# Nanobody mutants against Capnocytophaga RecA

A phenylalanine sits on a helix of the target, recombinase RecA from Capnocytophaga, in a patch where methionine, leucine, isoleucine and alanines mix with charged residues and short loops. This patch is the site for a series of nanobody (VHH) mutants. All structures and binding outcomes here come from a model that predicts structure, and none from an assay.

Target sequence, possibly one domain of the protein: MSFTTQQRKELTALKGIGDVFVTRLEQMGLDSVDKLAEASVDFILSAGAAITKSTCYKNSPQARKAAEEAIYWATEKLKKENVT

Starting nanobody: QVQLQESGGGLVQPGGSLRLSCAASGFTISDYNMSWVRQAPGEGREWVSTIFHGGDIAYYADSVEGRFTIARDNVKNTLYLLMDSLKSDDTAVYYCARAGFYSDPESYKYWGQGTQVTVSS

A model of the two together, with the target as the first chain:
Amino acid sequence: MSFTTQQRKELTALKGIGDVFVTRLEQMGLDSVDKLAEASVDFILSAGAAITKSTCYKNSPQARKAAEEAIYWATEKLKKENVT
Amino acid sequence: QVQLQESGGGLVQPGGSLRLSCAASGFTISDYNMSWVRQAPGEGREWVSTIFHGGDIAYYADSVEGRFTIARDNVKNTLYLLMDSLKSDDTAVYYCARAGFYSDPESYKYWGQGTQVTVSS
């Protein structure tokens, strides 16, 4: 499963989020809006560090802000959809 | 009902190998991240490895990287941990768990009963 073309476009429009970051989210299993909204920032950073084999990644303020932005986007996306 | 059943543990000499199995029922393992977690006597639970449901990407604790391999067989609905180059420090009860999207394994809700691995000369 993966984000739709529109979802990927919306994510990469967020400040600090590019195609590589979105691909990382999909690699760690965060490949839909509801899953991304469920995730913790610490999970995204730890899984990202494991994928990139870099401890610097999980200490990066930029990576933390990107994770926060992605989770917020997903949470707001779910609220606006008002699923019943 | 979600159930996880580990097997394949045993006594092995240092440098030896074992393959652990975790049979899952009540859910499809390819739909979830799956983890192995171990607990040595008198210690807390230590995360060992996770395989992500979005693909075949797997990650390992530094202490086991290069020696252990996590794998799954979606036809048999079974998770595996292939352990090579075993050391005495690997002695523990090994648990299979259905992982979430959290870094702390104490947040995992579904666990097996565990299988004992003992590495002793």
């Amino acid at each position: 499963m993966s984000f739709t073309t529109q979802q990927r476009k919306e994510l990469t429009a967020l400040k600090g989020i590019g195609d590589v970051f979105v691909t990382r989210l999909e690699q760690m299993g965060l490949d839909s809006v509801d899953k991304l909204a469920e995730a913790s920032v610490d999970f995204i950073l730890s899984a990202g560090a494991a994928i990139t084999k870099s401890t610097c990644y999980k200490n990066s303020p930029q990576a933390r802000k990107a994770a926060e932005e992605a989770i917020y986007w997903a949470t707001e996306k779910l609220k606006k959809e008002n699923v019943t | 009902q979600v159930q996880l059943q580990e097997s394949g543990g045993g006594l092995v000499q240092p440098g030896g190998s074992l393959r652990l199995s975790c049979a899952a029922s009540g859910f499809t393992i390819s739909d979830y991240n799956m983890s192995w977690v171990r607990q040595a006597p008198g210690e807390g639970r230590e995360w060992v490895s996770t395989i992500f449901h979005g693909g075949d990407i797997a990650y390992y604790a530094d202490s086991v990287e290069g020696r252990f391999t996590i794998a799954r067989d979606n036809v048999k609905n079974t998770l595996y941990l292939l352990m090579d180059s075993l050391k005495s420090d690997d002695t523990a009860v090994y648990y299979c768990a259905r992982a979430g999207f959290y870094s702390d394994p104490e947040s995992y809700k579904y666990w097996g009963q565990g299988t004992q691995v003992t590495v002793s000369s």

Residues are numbered sequentially along each chain, without an antibody numbering scheme. Each mutant is made from the parent sequence, the best design so far, and compared with it. The starting nanobody cannot be placed reliably on the target.

## 1. I57P

Binder I57 lies in CDR2 and has no assignable contacts in the starting design. The mutation is predicted to be deleterious, and the parent sequence stays. The pose remains uncertain, so contacts cannot explain the result, though proline may strain the local backbone.

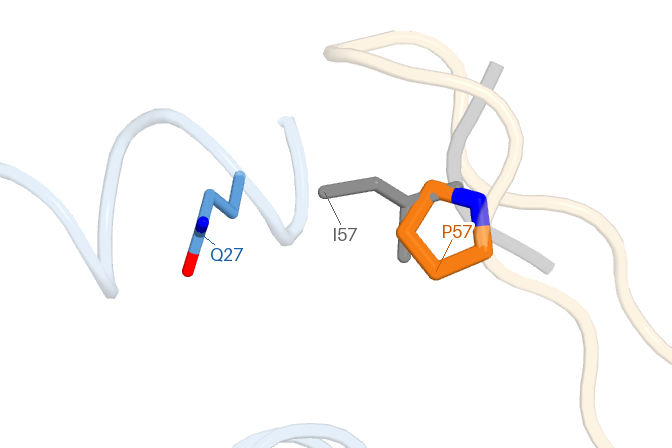
I57P near target Q27, with the old side chain in gray, the new one in orange and the target in blue. Here and below, any dashes link polar atoms that lie close in one sampled model; the description keeps to bonds found in a majority of the models.

## 2. G100S/F101Y/S103L

These mutations add two hydroxyls and a hydrophobic side chain to CDR3, where the old residues have no defined partners. Predicted affinity increases, and this mutant becomes the parent sequence.

A pose now emerges. Binder Y101 rests against target L30, K35, E38, A39 and F43, and its backbone hydrogen-bonds to that of target S40. Binder L103 meets target D42 and F43, while S100 grazes F43. Covering the target's phenylalanine plausibly helps, but no single mutation can take the credit.

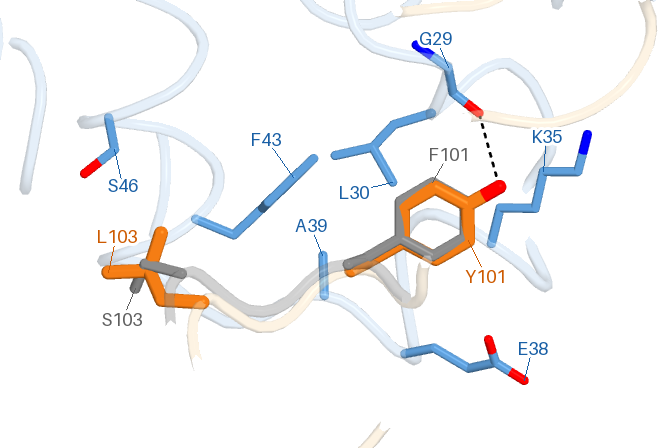
F101Y and S103L with target G29, L30, K35, E38, A39, F43 and S46.

## 3. H53T/S100M

In CDR2, binder H53 lies against target G29 and hydrogen-bonds to target D31. In CDR3, S100 only brushes target F43. The predicted effect is negative, and neither mutation is kept.

T53 loses the hydrogen bond and hardly reaches G29, M100 skims target E38 and F43, and binder F52 loses its contact with F43. Threonine may be too short to do the histidine's job, with methionine offering little in return.

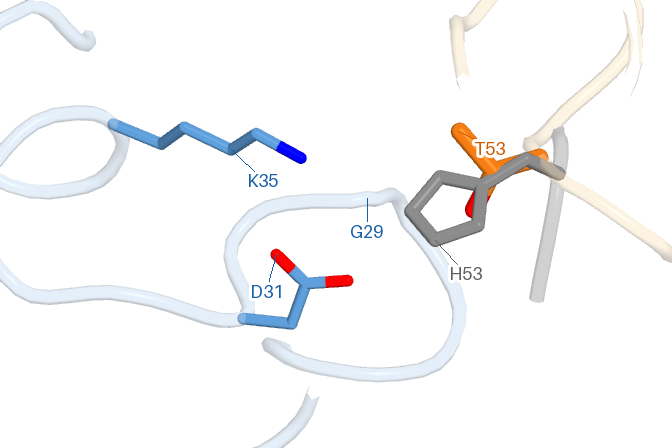
H53T beside target G29, D31 and K35.

## 4. G54D/S100R/Y101W

Binder G54, in CDR2, lightly touches target E26 and Q27. S100 sits at the edge of target F43, and Y101 spans the surface from L30 to F43. The mutant is expected to reduce affinity sharply and is discarded.

No reliable pose remains. Aspartate could be repelled by target E26, and either arginine or tryptophan could crowd the CDR3 contact.

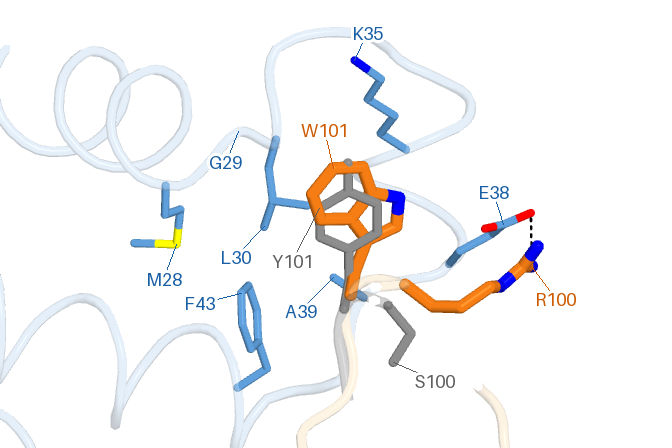
Y101W and S100R with target residues including L30, K35, E38 and F43.

## 5. I57N/Y101S

Binder I57 makes a hydrophobic contact with target I51, and Y101 covers the patch around target L30, A39 and F43. Predicted affinity decreases greatly, so the parent sequence stands.

The model no longer settles on a complex. Both mutations put a polar side chain where nonpolar surface met the target, which probably weakens the packing of CDR2 and CDR3 together.

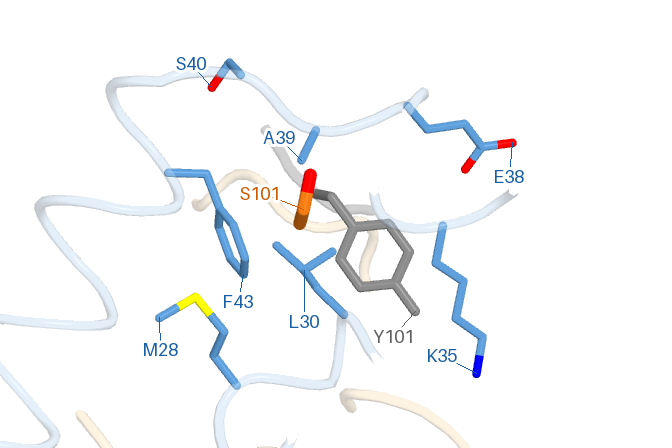
Y101S overlaid on the parent's pose, with target residues including L30, A39, S40 and F43.

## 6. Y59P/Y101R

Binder Y59, in CDR2, leans on target A50, while Y101 counts target K35, E38 and F43 among its neighbours. The pair is predicted to be strongly deleterious and is dropped.

The nanobody's placement becomes uncertain. Arginine might in principle pair with E38, but it would also bring positive charge near K35 and remove an aromatic ring. Proline may separately distort the end of CDR2.

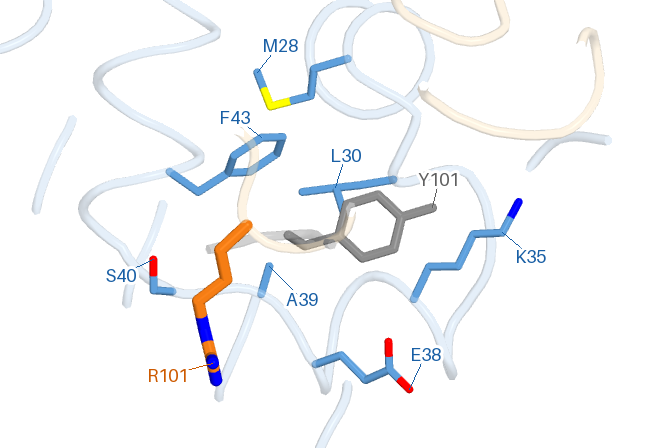
Y101R laid onto the parent's pose, near target L30, K35, E38 and F43.

## 7. F52Y/A99G/Y102S

Binder F52, in CDR2, nestles among target M28, F43, A47 and I51. In CDR3, A99 has no consistent partner, and Y102 rests on target S40 while hydrogen-bonding to the backbone of target E38. The predicted effect is large and negative, leaving the parent sequence unchanged.

New contacts cannot be assigned. Possible causes are a hydroxyl pushed into a nonpolar patch, a loop loosened by glycine, and the loss of the Y102 ring.

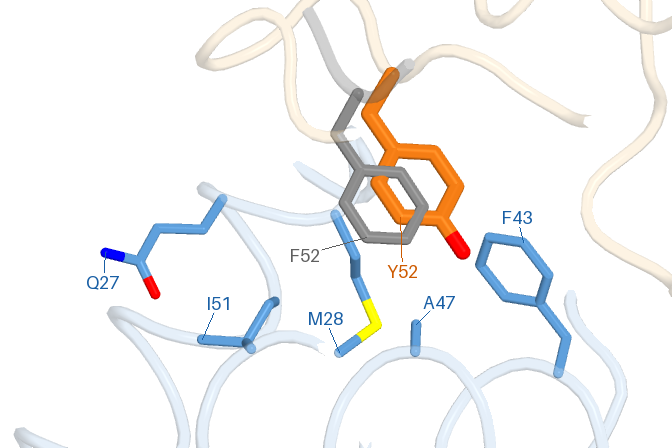
F52Y among target Q27, M28, F43, A47 and I51.

## 8. F52R

Binder F52 changes alone, giving up the ring that contacts target M28, F43, A47 and I51. Predicted affinity falls steeply, and F52 is retained.

The mutant has no dependable binding mode, and here the loss belongs to one position. The partners of F52 are all nonpolar, so they probably offer nothing to compensate for burying arginine's charge.

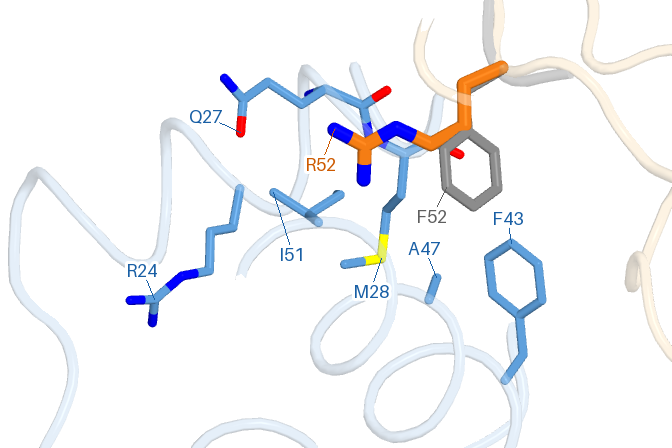
F52R superimposed on the parent's pose, with target R24, Q27, M28, F43, A47 and I51.

## 9. Y101I

Binder Y101 contacts target L30, K35, E38, A39 and F43, and pairs backbone to backbone with S40. Isoleucine is predicted to be highly deleterious and is not carried forward.

The pose is no longer well defined. Hydrophobicity alone appears insufficient here: a shorter, β-branched side chain probably cannot cover the same surface as a flat ring.

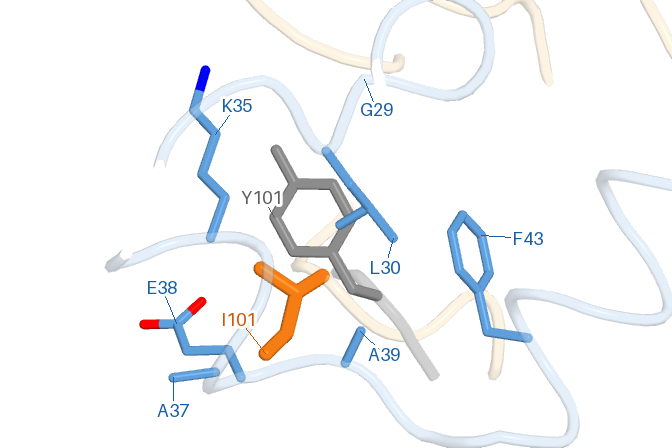
Y101I placed on the parent's pose, with target residues including L30, K35, A39 and F43.

## 10. D31S/Y59D

Binder D31, in CDR1, just reaches target K35, and binder Y59 sits against target A50. The mutant is expected to enhance affinity, and both mutations enter the parent sequence.

S31 still only grazes K35, D59 keeps the contact with A50, and binder F52 loses its contact with target I51. These contacts do not explain the gain, and either mutation could be responsible. They do suggest that A50 needs no aromatic partner.

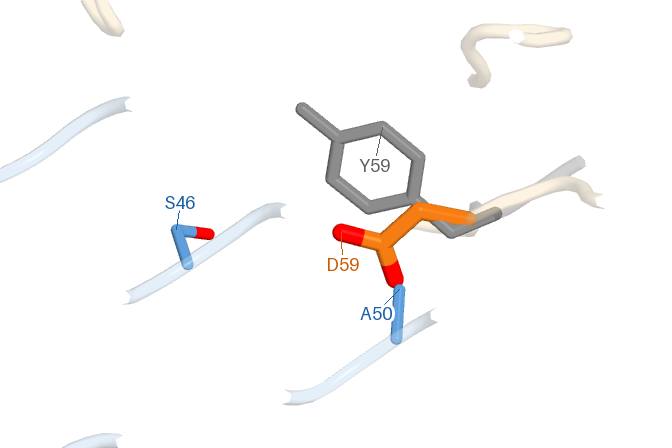
Y59D next to target S46 and A50.

## 11. Y101L

In the new parent sequence, binder Y101 lies against target L30, K35, A39 and F43 and keeps its backbone bond to S40. The predicted effect of leucine is strongly negative, so tyrosine stays.

The complex cannot be modelled with confidence. Leucine has no β-branch yet fares like isoleucine, which points to the missing ring as the likelier problem for both.

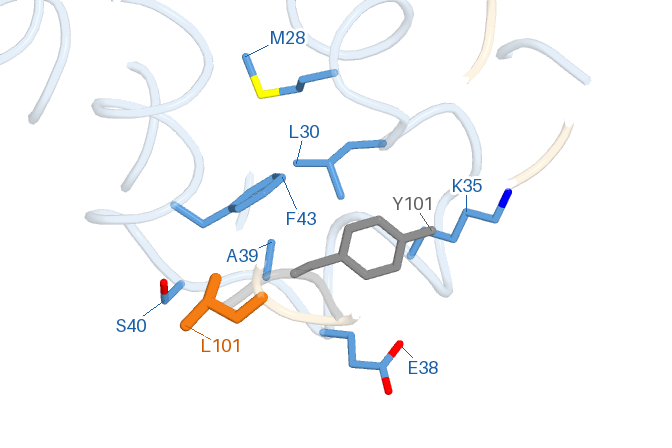
Y101L overlaid on the parent's pose, near target L30, K35, A39, S40 and F43.

## 12. F52W/I57V/D59S

All three mutations fall in CDR2, where F52 contacts target M28, F43 and A47, I57 contacts target Q27 and I51, and D59 contacts target A50. Predicted affinity decreases markedly, and the mutant is set aside.

No trustworthy interface is found. Tryptophan may be too bulky for the space beside M28, while valine shortens the reach toward I51, but their effects cannot be separated from that of D59S.

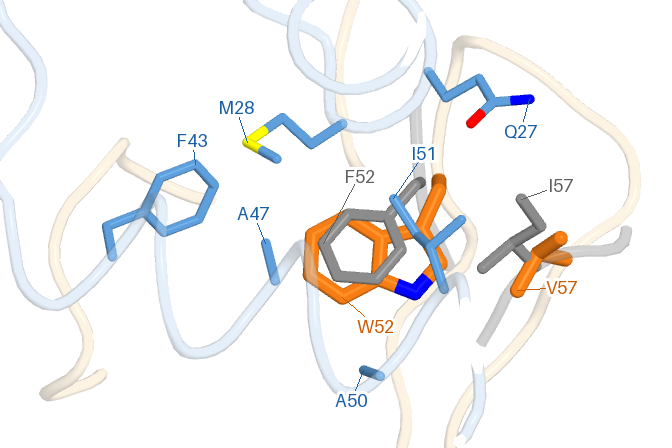
F52W and I57V with target Q27, M28, F43, A47, A50 and I51.

## 13. F52W/A58L/S100N

Binder F52 sits against target M28, F43 and A47. Binder A58, in CDR2, and S100 make only glancing contacts, with target A50 and F43 respectively. The combination is expected to reduce affinity substantially and is not kept.

Its position on the target is unresolved. F52W recurs with different companions, which strengthens the suspicion that its larger ring fits poorly, without isolating it.

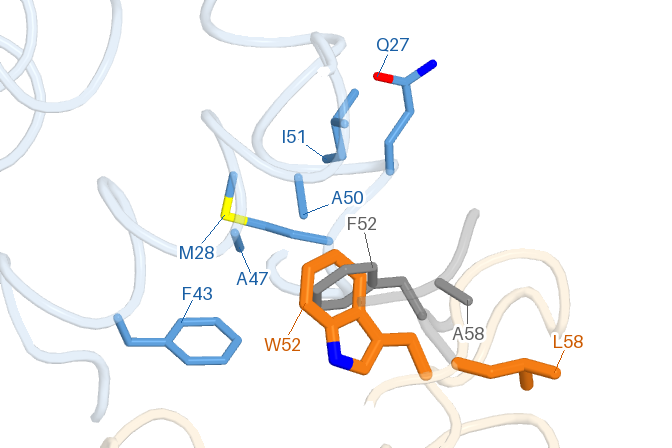
F52W and A58L facing target residues including M28, F43, A47 and A50.

## 14. F52L/Y101M/L103K

Binder F52, Y101 and L103 all touch target F43, and L103 also meets target D42 and S46. The mutant is predicted to be severely deleterious, and the parent sequence holds.

There is no clear pose in which to look for a salt bridge between K103 and D42. Removing two rings and adding a charge likely dismantles the nonpolar cover around F43.

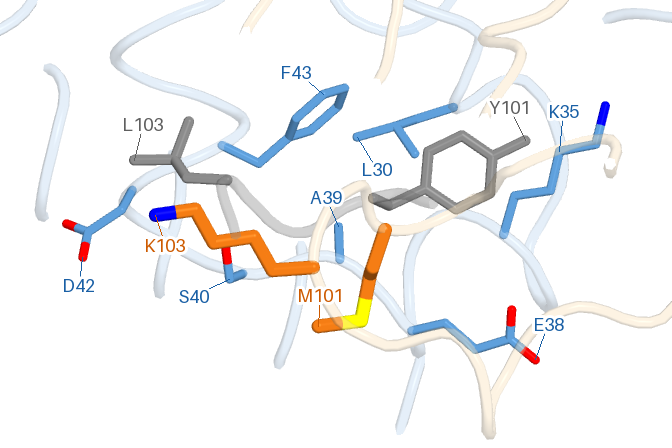
Y101M and L103K with target residues including L30, S40, D42 and F43.

## 15. F52L/D59L/L103Y

Binder F52 adjoins target M28, F43 and A47, D59 adjoins target A50, and L103 lies along target D42, F43 and S46. Predicted affinity drops far below the parent's, and none of the mutations is adopted.

The binding mode is again uncertain. All the new side chains can make hydrophobic contacts, so shape may be the issue, with leucine underfilling position 52 or tyrosine crowding position 103.

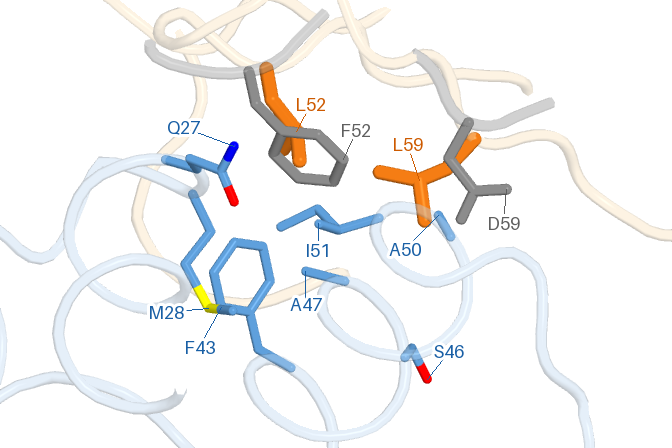
F52L and D59L near target M28, F43, A47, A50 and I51.

## 16. I29F

Binder I29 lies in CDR1 and makes no persistent contact with the target. The mutation is predicted to be strongly beneficial, and it joins the parent sequence.

F29 has no steady target contact either, but CDR2 contacts shift. Binder H53 gains a hydrogen bond to the backbone of target E26, and binder F52 trades target F43 for I51. Phenylalanine is common at this position in antibody variable domains, where it usually points inward, so it may act by supporting the loops from beneath.

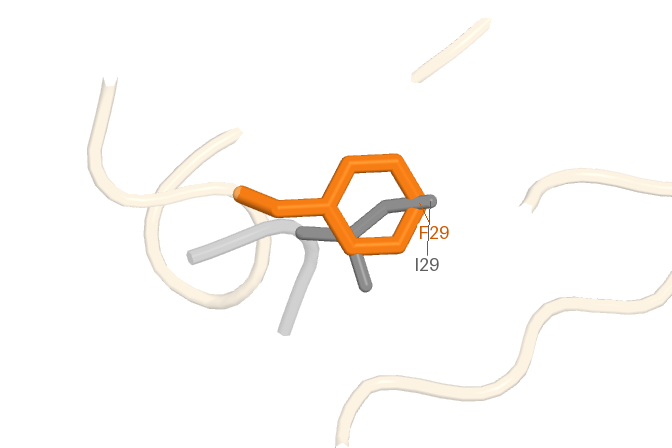
I29F, with no target residue close enough to be drawn.

## 17. F52W/H53Q/D59M

Binder F52 now contacts target M28, A47 and I51. H53 lies on target G29 and bonds to the E26 backbone, and D59 touches target A50. The predicted effect is heavily negative, so the parent sequence is retained.

The model cannot place this mutant securely. Crowding by tryptophan is again plausible, and flexible glutamine may not reproduce the geometry of the histidine ring.

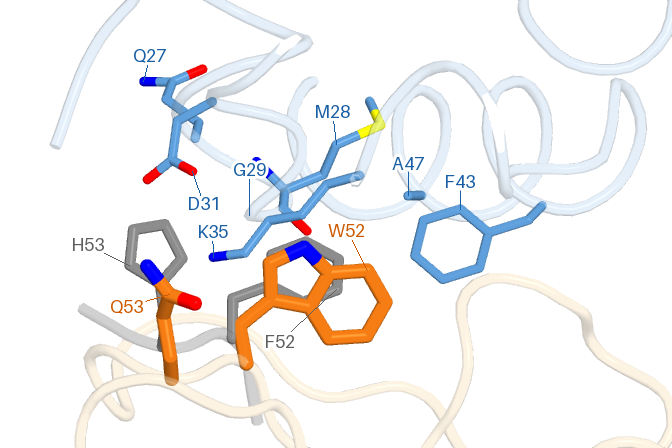
F52W and H53Q with target residues including M28, G29, D31 and A47.

## 18. Y101F/Y102S

Binder Y101 covers target L30, K35, A39 and F43, and neighbouring Y102 rests on target S40. The mutant is expected to reduce affinity and is not carried forward.

The pose survives. F101 keeps the tyrosine's contacts, including the backbone bond to S40, and adds target G29, whereas S102 only skims S40 and F43. Binder H53 gains a bond to the backbone of target Q27, and I57 exchanges Q27 for target A50. A phenyl ring at 101 thus seems enough to hold the arrangement. The cost may come from thinner packing at 102, though the lost hydroxyl at 101 could contribute.

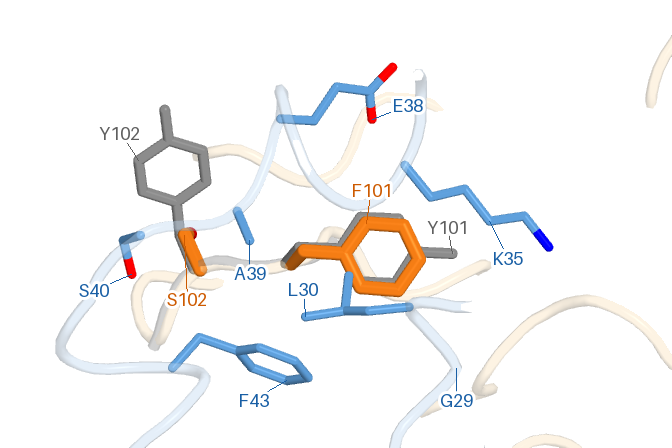
Y101F and Y102S beside target G29, L30, K35, E38, A39, S40 and F43.

## 19. F52Y/Y101G

Binder F52 faces target M28, A47 and I51, while Y101 faces target L30, K35, A39 and F43. A large decrease in affinity is predicted, and the parent sequence remains.

No convincing complex forms in the model. Glycine could still make a backbone bond to target S40, but has no side chain to support it. That loss could account for the result, leaving the effect of F52Y unknown.

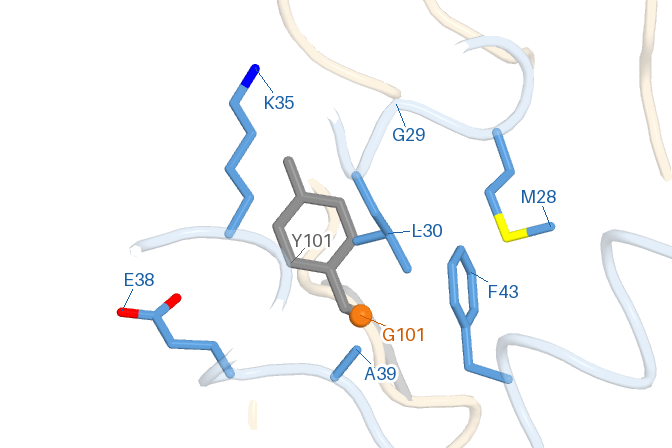
Y101G with target residues including L30, K35, A39 and F43.

## What the predictions favor

The best design overall is mutant 16, which carries I29F/D31S/Y59D/G100S/F101Y/S103L. It ranks far above the starting nanobody and has a confidently predicted interface.

Final sequence: QVQLQESGGGLVQPGGSLRLSCAASGFTFSSYNMSWVRQAPGEGREWVSTIFHGGDIADYADSVEGRFTIARDNVKNTLYLLMDSLKSDDTAVYYCARASYYLDPESYKYWGQGTQVTVSS

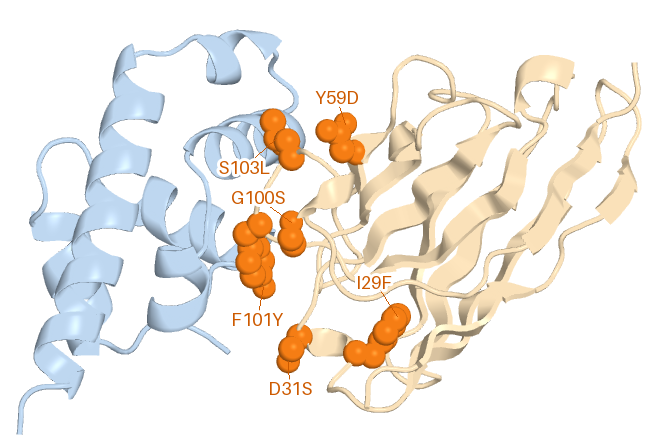
The whole final complex, with the target in pale blue, the binder in pale orange and side chains that differ from the start as orange spheres.

The predictions favor two aromatic anchors on the binder. Y101 covers target L30, K35, A39 and F43 while its backbone bonds to S40, and F52 fills the nonpolar patch of target M28, A47 and I51. Supporting them are binder L103 along target D42, F43 and S46, Y102 on target S40, and I57 against target Q27 and I51.

Hydrogen bonds complete the modelled interface. Binder H53 and N33 bond to the backbones of target E26 and M28 respectively, and the backbone of binder S31 bonds to target K35. Aspartate at binder position 59 and serine at 100 are compatible with this arrangement, though neither is tested alone. Behind the interface, phenylalanine at binder position 29 is strongly preferred to isoleucine.

The clearest things to avoid are arginine at 52 and isoleucine or leucine at 101, each predicted to be very costly on its own. With less certainty, since they appear only in combinations, the predictions also disfavor tryptophan at either anchor, tyrosine or leucine at 52, small or flexible residues at 101, and the tested replacements for H53, Y102 and L103.